# Side-chain swaps in a nanobody against a bacterial thioredoxin

The target was a bacterial thiol reductase thioredoxin, or possibly one domain of that protein.

Target sequence: MPMMSLLKYLEGRMSSIKIIHCTSSSCGVCTSLTPKLSKLSEGLGIDYEEVDVTVSNSEAIKYRVLSAPTILLMVEGKEYLRENGYISLDKFKDKILRVKSLMDE

Starting nanobody (VHH) sequence: QVQLVESGGGLVQPGGSLRLSCVDSRSISSIYSGNWYRQAPGKERELVAALYSGQPPQYADSVKGRFTISRDNAKNTVYLQMRDLKPEDTAVYYCNLNEPGEGPDGPWGQGTQVTVSS

In silico complex, binder last:
């Protein structure tokens, strides 16, 4: 196996869990969630991305999101769970830790 | 063969009501998500309603207050109750049902035509 192909494979597996925070310009709650989610993702060593679904209809369709805030847990590019409306970050963290533990095996 | 079946469409007058049904005969073990899309001639397909496990339903602004998405887990069925229908709701309606970890690329059914005209 060429060294470059092995490195690309390993990079794919290392960045396989991501939080996507779907926001809107009219979402007051999103402003308070952003720092909490960013801190959570940093503490867990996983990727974090924000997407404004009111600016782009294509992003709203891509993630199947009709309102903000919506948080997606993506694993290897596929959605495993989401939270919208009232969001319990403690319960969300527990779910991430479970997924992350299974992937480390 | 296509495993998603949409039904319940038809011709209705403005202000009328229809209930669409979406059944996935592939015998999924649990419904993670149910989504309804519509596509009018010459337009792109758009998401109109979404229902995810453990979450409140979500709607496009154009249908809020008029459409209601729901599910019956015993029947592996997702419904779209449409009320106060308008000519701009005329489209072919498609559904999509997914298990956890499935992508949005699940198979499309034939759709069900909704026509709203006086």
């Amino acid at each position: 196996m060429p060294m470059m192909s092995l490195l690309k494979y390993l990079e794919g597996r290392m960045s396989s869990i991501k939080i996507i925070h779907c926001t809107s310009s009219s979402c007051g709650v999103c402003t308070s969630l952003t720092p909490k989610l960013s801190k959570l993702s940093e503490g867990l060593g996983i990727d974090y991305e924000e997407v404004d679904v009111t600016v782009s209809n294509s992003e709203a369709i891509k993630y199947r999101v009709l309102s903000a805030p919506t948080i997606l847990l993506m694993v290897e590019g596929k959605e495993y769970l989401r939270e919208n409306g009232y969001i319990s970050l403690d319960k969300f963290k527990d779910k991430i830790l479970r997924v992350k533990s299974l992937m480390d095996e | 063969q296509v495993q998603l079946v949409e039904s319940g469409g038809g011709l209705v007058q403005p202000g009328g009501s229809l209930r669409l049904s979406c059944v996935d005969s592939r015998s999924i073990s649990s419904i993670y998500s149910g989504n309804w899309y519509r596509q009018a001639p010459g337009k792109e397909r758009e998401l109109v309603a979404a229902l995810y496990s453990g979450q409140p339903p979500q709607y496009a602004d154009s249908v809020k207050g008029r459409f209601t998405i729901s599910r019956d887990n015993a029947k592996n069925t997702v419904y779209l109750q449409m009320r106060d229908l308008k000519p701009e709701d005329t489209a072919v309606y498609y559904c999509n049902l997914n298990e956890p970890g499935e992508g949005p690329d699940g198979p499309w059914g034939q759709g069900t035509q909704v026509t709203v005209s006086s």

The site on the target centred on a loop, R64 to S67, and a strand running through E79 to E83, followed by N84. It mixed charged side chains with the nonpolar surfaces of L66, Y80 and L81. Numbering is sequential along each chain and follows no antibody scheme. All structures and binding outcomes were computed, and none was measured.

At the start, the binder's N35, Y37, L47, Y52 and P104 surrounded target R64. Binder Y32, Y52, Q55 and G101 engaged the strand, and binder Q58 met the loop. Each mutant was made from, and compared with, the best design so far, called the template.

## 1. S33→Y/Y52→K

Once S33→Y/Y52→K was introduced, the nanobody was predicted to bind far more loosely. Binder S33, in CDR1, had made no steady contact, whereas Y52, in CDR2, had rested against target R64 and R82 and hydrogen-bonded to the latter. The mutant could not be placed reliably on the target. A lysine near these arginines would plausibly be repelled, although the bulk added at position 33 may also have mattered. Neither swap was kept.

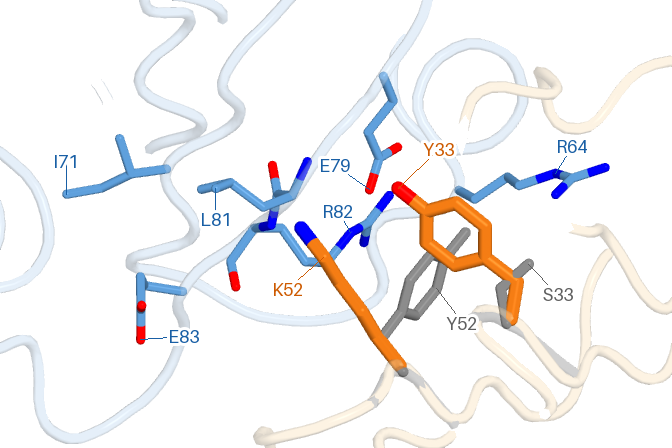
Y52→K/S33→Y laid onto the earlier design's pose near target R64, E79 and R82, with old side chains gray, new ones orange and target residues blue. Here and below, any dashes link polar atoms that lie close in one sampled model; a bond that most other predictions lack is treated as absent in the text.

## 2. Y32→F/Q58→N

Set against Y32→F/Q58→N, the template remained the better predicted binder. In CDR1, binder Y32 had lain along target E79, Y80 and L81, hydrogen-bonding to E79 and to the backbone of L81 and R82. In CDR2, binder Q58 had touched target L66 and bonded to S67. Phenylalanine lacks the tyrosine hydroxyl and asparagine has less reach than glutamine, so either swap could have cost hydrogen bonds, but no dependable structure emerged to show which.

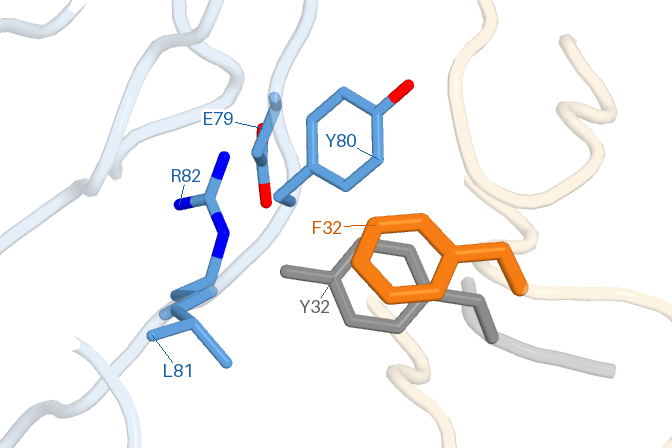
Y32→F beside target E79, Y80, L81 and R82.

## 3. A50→N/P100→I

The predicted binding verdict on A50→N/P100→I was an improvement. Binder A50, in CDR2, had only grazed target L66, while asparagine hydrogen-bonded to the backbone of target R64. In CDR3, binder P100 had brushed target E79 and Y80, while isoleucine settled against Y80. Binder Y32 lost its contacts with target Y80 and L81. The new polar and nonpolar contacts apparently outweighed that loss, though their shares could not be separated. Both swaps entered the template.

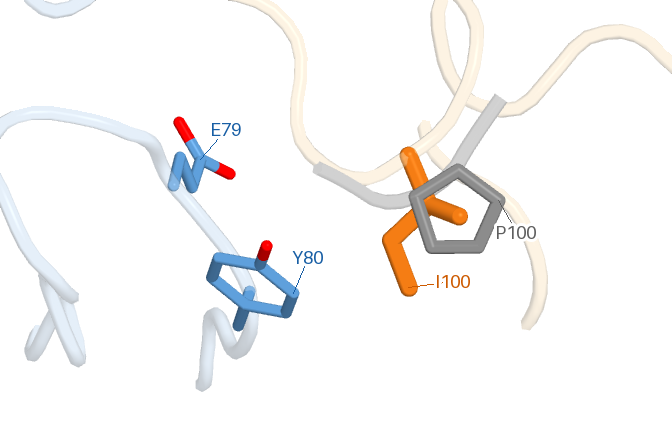
P100→I beside target E79 and Y80.

## 4. N50→D/Y52→G

The effect of N50→D/Y52→G on the binder's modelled hold was to loosen it. In the template, these CDR2 residues had supplied the bond to the target's R64 backbone and the ring against R64 and R82. The mutant's placement was uncertain. Aspartate cannot donate a side-chain hydrogen bond as asparagine can, and glycine leaves no side chain to meet the arginines, so either might have contributed. The template was retained.

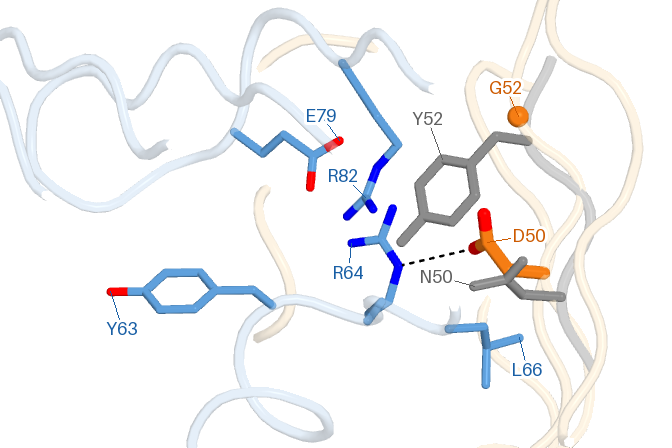
Y52→G/N50→D near target R64, L66 and R82.

## 5. N50→A/I100→F

With N50→A/I100→F, the nanobody was expected to bind far less readily, and no convincing complex was obtained. Returning binder position 50 to alanine removed the amide that had reached the target's R64 backbone. Alanine had been compatible with the starting complex, however, which suggested that the phenylalanine in CDR3 might also have fitted poorly against target Y80. Both swaps were discarded.

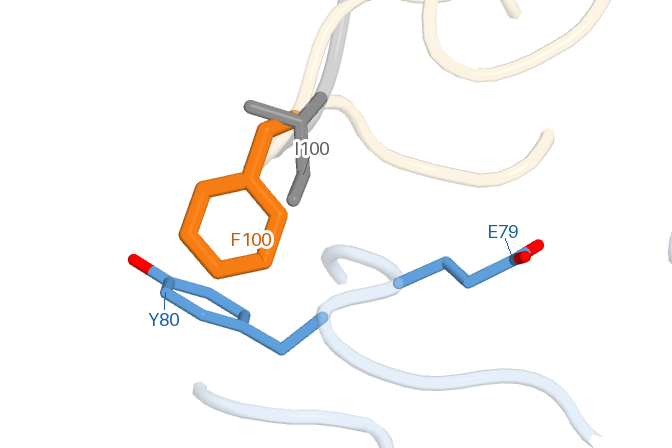
I100→F beside target E79 and Y80.

## 6. Y52→R

For the binder carrying Y52→R, predicted association was strongly disfavored relative to the template, which stayed in place. Here the loss belonged to a single swap. A neutral ring lying against target R64 and R82 had become a long, positively charged side chain. Repulsion was the likely reason, consistent with the lysine in mutant 1, although the new contacts could not be established.

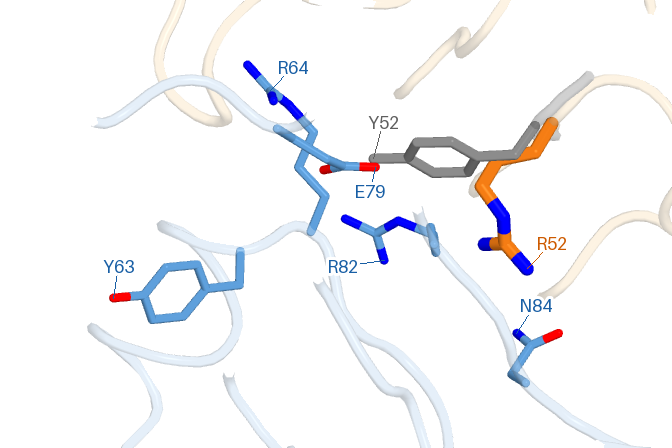
Y52→R near target R64, E79 and R82.

## 7. Y32→L/Y52→W

Once Y32→L/Y52→W was in place, computed binding became far looser, with no well-defined bound arrangement. Leucine in CDR1 could not reproduce the hydrogen bond from binder Y32 to target E79. Tryptophan kept binder position 52 aromatic, but may have been too large beside target R64 and R82. Neither effect was isolated, and the pair was dropped.

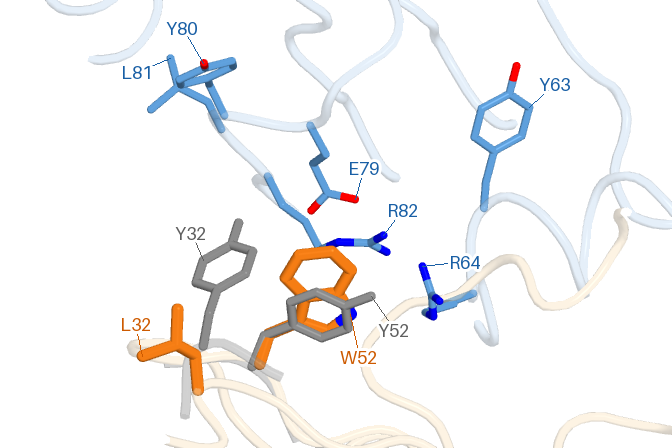
Y52→W/Y32→L laid onto the earlier design's pose near target R64, E79 and R82.

## 8. N50→W/Y52→F

Compared with N50→W/Y52→F, the template was by far the better predicted binder and was kept. Tryptophan put a large ring where the binder's small amide had met the target's R64 backbone, and phenylalanine removed the hydroxyl available to bond with target R82. Crowding and lost hydrogen bonding in CDR2 were both plausible, but the modelled complex was too uncertain to distinguish them.

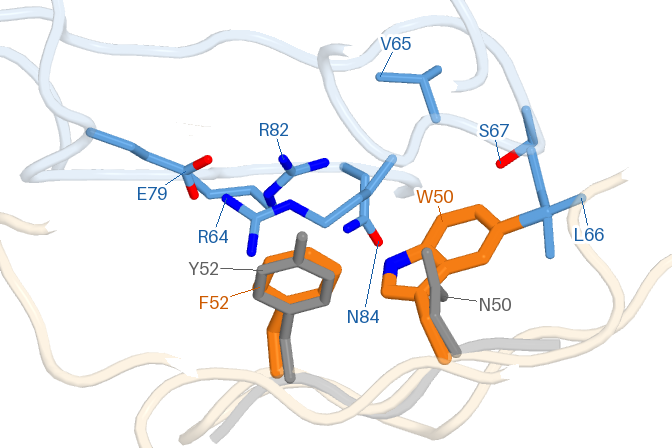
Y52→F/N50→W near target R64, V65, L66 and R82.

## 9. N35→K

The verdict on N35→K was that predicted binding worsened greatly. Binder N35, in CDR1, had sat against target R64, and the mutant found no reliable position on the target. Lysine brought extra length and positive charge to an already closely surrounded arginine, so repulsion or crowding probably explained the result. The swap was rejected.

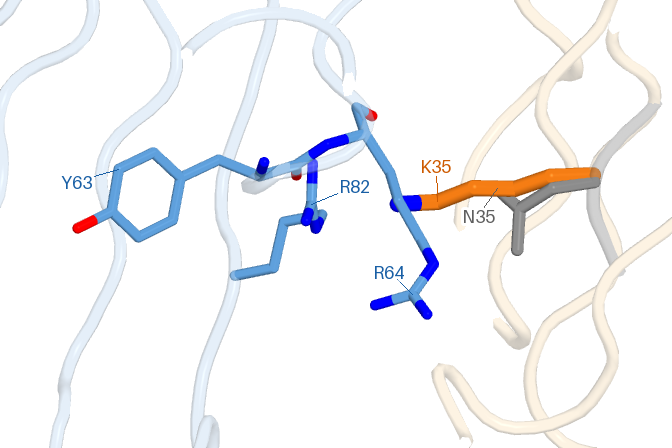
N35→K laid onto the earlier design's pose near target Y63, R64 and R82.

## 10. Y32→W/G101→Y

The change Y32→W/G101→Y left the binder with a looser predicted hold. Both positions had engaged target E79, binder Y32 through a hydrogen bond and packing, and G101, in CDR3, through a bond between backbones. No trustworthy structure was obtained. Tryptophan may have disturbed the first interaction, while tyrosine may have disfavored a loop shape that glycine allowed. Neither was carried forward.

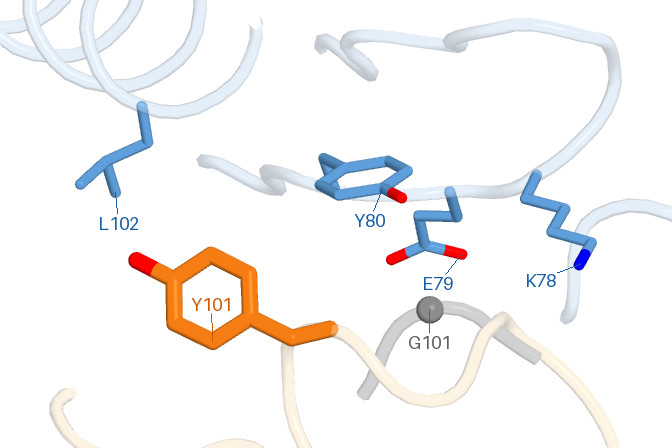
G101→Y near target K78, E79 and Y80.

## 11. Y32→F/Y52→R

Bearing Y32→F/Y52→R, the nanobody was predicted to bind much less readily, and its placement was unresolved. The swaps removed the binder hydroxyl facing target E79 and again put positive charge near target R64 and R82. Because Y52→R had caused a large loss alone, this mutant said little about phenylalanine at position 32. The template was unchanged.

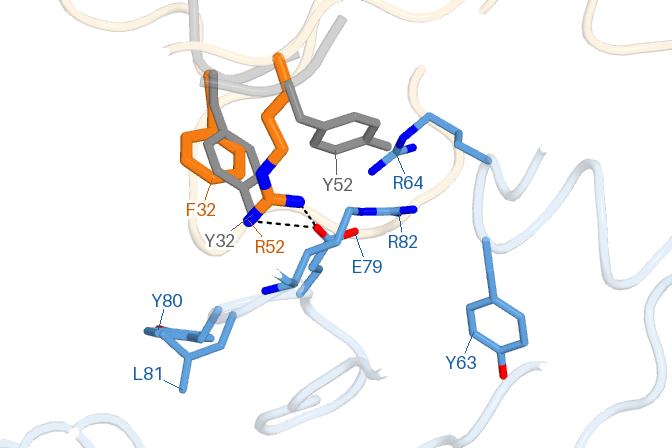
Y52→R/Y32→F near target R64, E79 and R82.

## 12. Y32→R/N50→D

For the binder carrying Y32→R/N50→D, modelled association was disfavored relative to the template. Although the new charges complemented target E79 and R64, neither formed a salt bridge. Binder R32 lost the bond to E79 and only skimmed target Y80 and L81, while binder D50 lost the backbone bond and scarcely reached target R64 and L66.

Elsewhere, binder Y37 and Y52 lost their hydrogen bonds to target R64 and R82, respectively, and Y52 no longer leaned on R64. New contacts from binder N98 to target R64 and from binder E102 to the target's E79 backbone evidently did not compensate. Opposite charges seemed insufficient without suitable geometry, and both swaps were set aside.

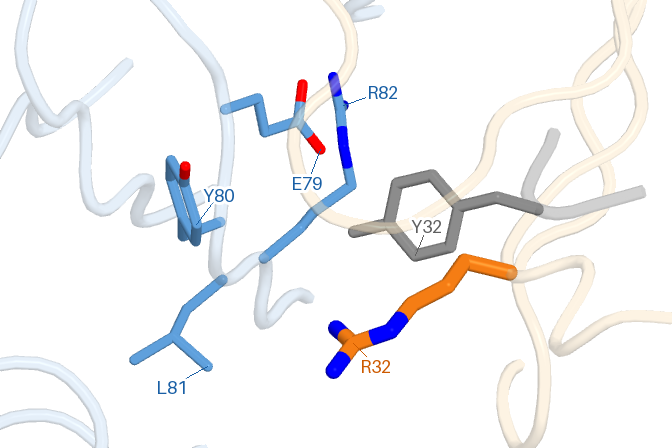
Y32→R beside target E79, Y80, L81 and R82.

## 13. G103→I

Once G103→I was introduced, the nanobody was predicted to bind more tightly. This CDR3 glycine had made only glancing contact with target R64, G77 and K78. Isoleucine lay against K78, presumably using the hydrocarbon portion of the lysine. Binder Q55 also rested against target R82 and E83, and binder Q58 against target N84, while binder Y52 stopped packing against target R64. The benefit may therefore have included a resettling of the interface. I103 joined the template.

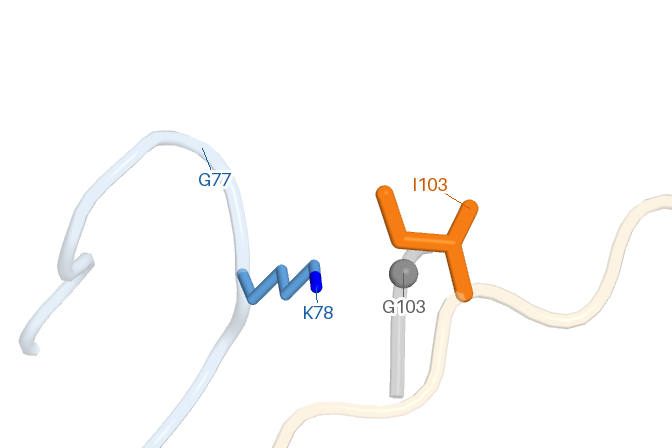
G103→I beside target G77 and K78.

## 14. Y59→L

With Y59→L, the template was roughly matched as a predicted binder. Tyrosine and leucine at this CDR2 position both made only marginal contact with target L66, suggesting that the side chain contributed little to the interface. The template kept Y59.

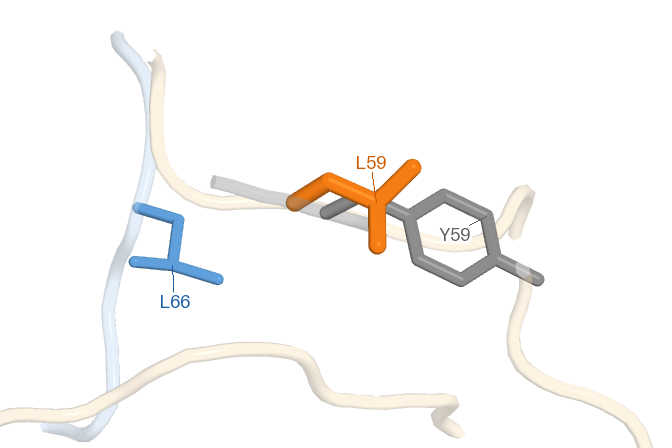
Y59→L near target L66.

## 15. Y52→T/Y59→L

The computed verdict on Y52→T/Y59→L was improved binding. In the template, binder Y52 had hydrogen-bonded to target R64 and R82. Threonine gave up those bonds but stayed against R82, while binder L59 remained at the fringe of target L66. Binder Y37 gained contact with target I61, and the backbones of binder R45 and P56 bonded to target N57 and N84, respectively. Binder N50 lost its bond to the target's R64 backbone.

Since Y59→L alone had made little difference, the gain pointed to threonine, at least alongside L59. A small, neutral side chain may have let neighbouring residues approach the target while preserving a contact that glycine could not offer. Both swaps were carried forward.

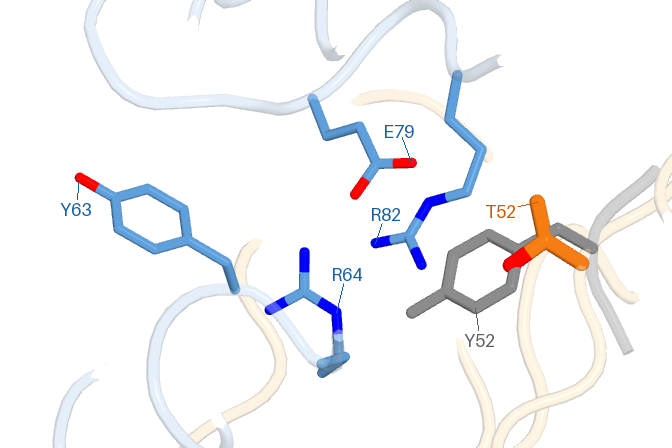
Y52→T near target Y63, R64, E79 and R82.

## 16. N98→G/G106→E

The effect of N98→G/G106→E on the predicted hold was to tighten it. Neither CDR3 position touched the target steadily before or after, so direct contacts did not explain the gain. Binder I103 moved from target K78 to R64, which binder P104 released, and binder A60 replaced Q58 in packing against target L66. A change in loop shape was one possible cause. Both swaps were kept, with neither credited alone.

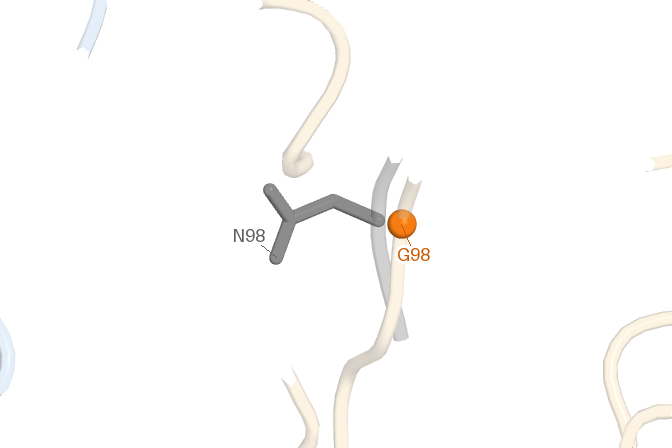
N98→G, with no target residue close enough to be drawn.

## The final design and what the target favored

Mutant 16 was the best design overall, with a confidently modelled interface and far better predicted binding than the start. It carried A50→N/Y52→T/Y59→L/N98→G/P100→I/G103→I/G106→E.

Final sequence: QVQLVESGGGLVQPGGSLRLSCVDSRSISSIYSGNWYRQAPGKERELVANLTSGQPPQLADSVKGRFTISRDNAKNTVYLQMRDLKPEDTAVYYCNLGEIGEIPDEPWGQGTQVTVSS

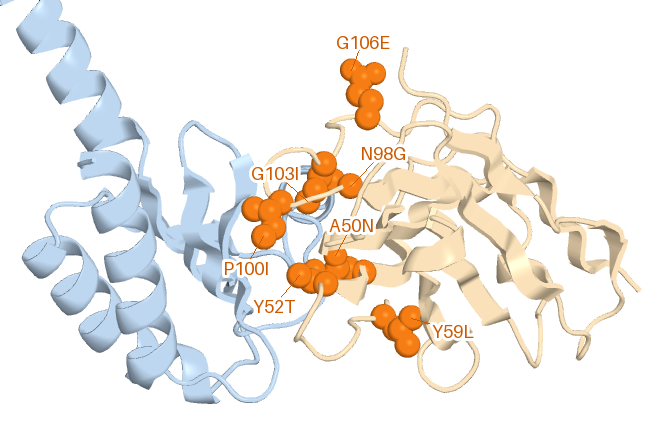
The whole final complex, with the target pale blue, the binder pale orange and side chains that differ from the start shown as orange spheres.

The predictions favored uncharged binder residues around the target's arginines. Binder N35, L47 and I103 lay against target R64, while target R82 was met by a compact threonine at binder position 52 and the amides N50 and Q55. Along the strand, the favored binder kept Y32 and G101 for hydrogen bonds to target E79 and placed the branched, nonpolar I100 against target Y80. Binder Q58 offered a long polar side chain that bonded to target S67, T70 and N84 and to the loop backbone, with binder P56 also engaging N84. The framework took part too, with binder L47 and A60 covering target L66, and binder E44 and R45 bonding to target N57.

The predictions argued most clearly against long, positively charged side chains at binder positions 35 and 52. Replacing Y32 or G101, shortening Q58, putting aspartate at 50 or glycine at 52, and adding larger rings at 50, 52 or 100 also accompanied losses, though only in paired swaps. Overall, the modelled target favored a small neutral side chain at 52, hydrogen-bonding side chains at 32, 50, 55 and 58, and aliphatic ones at 100 and 103.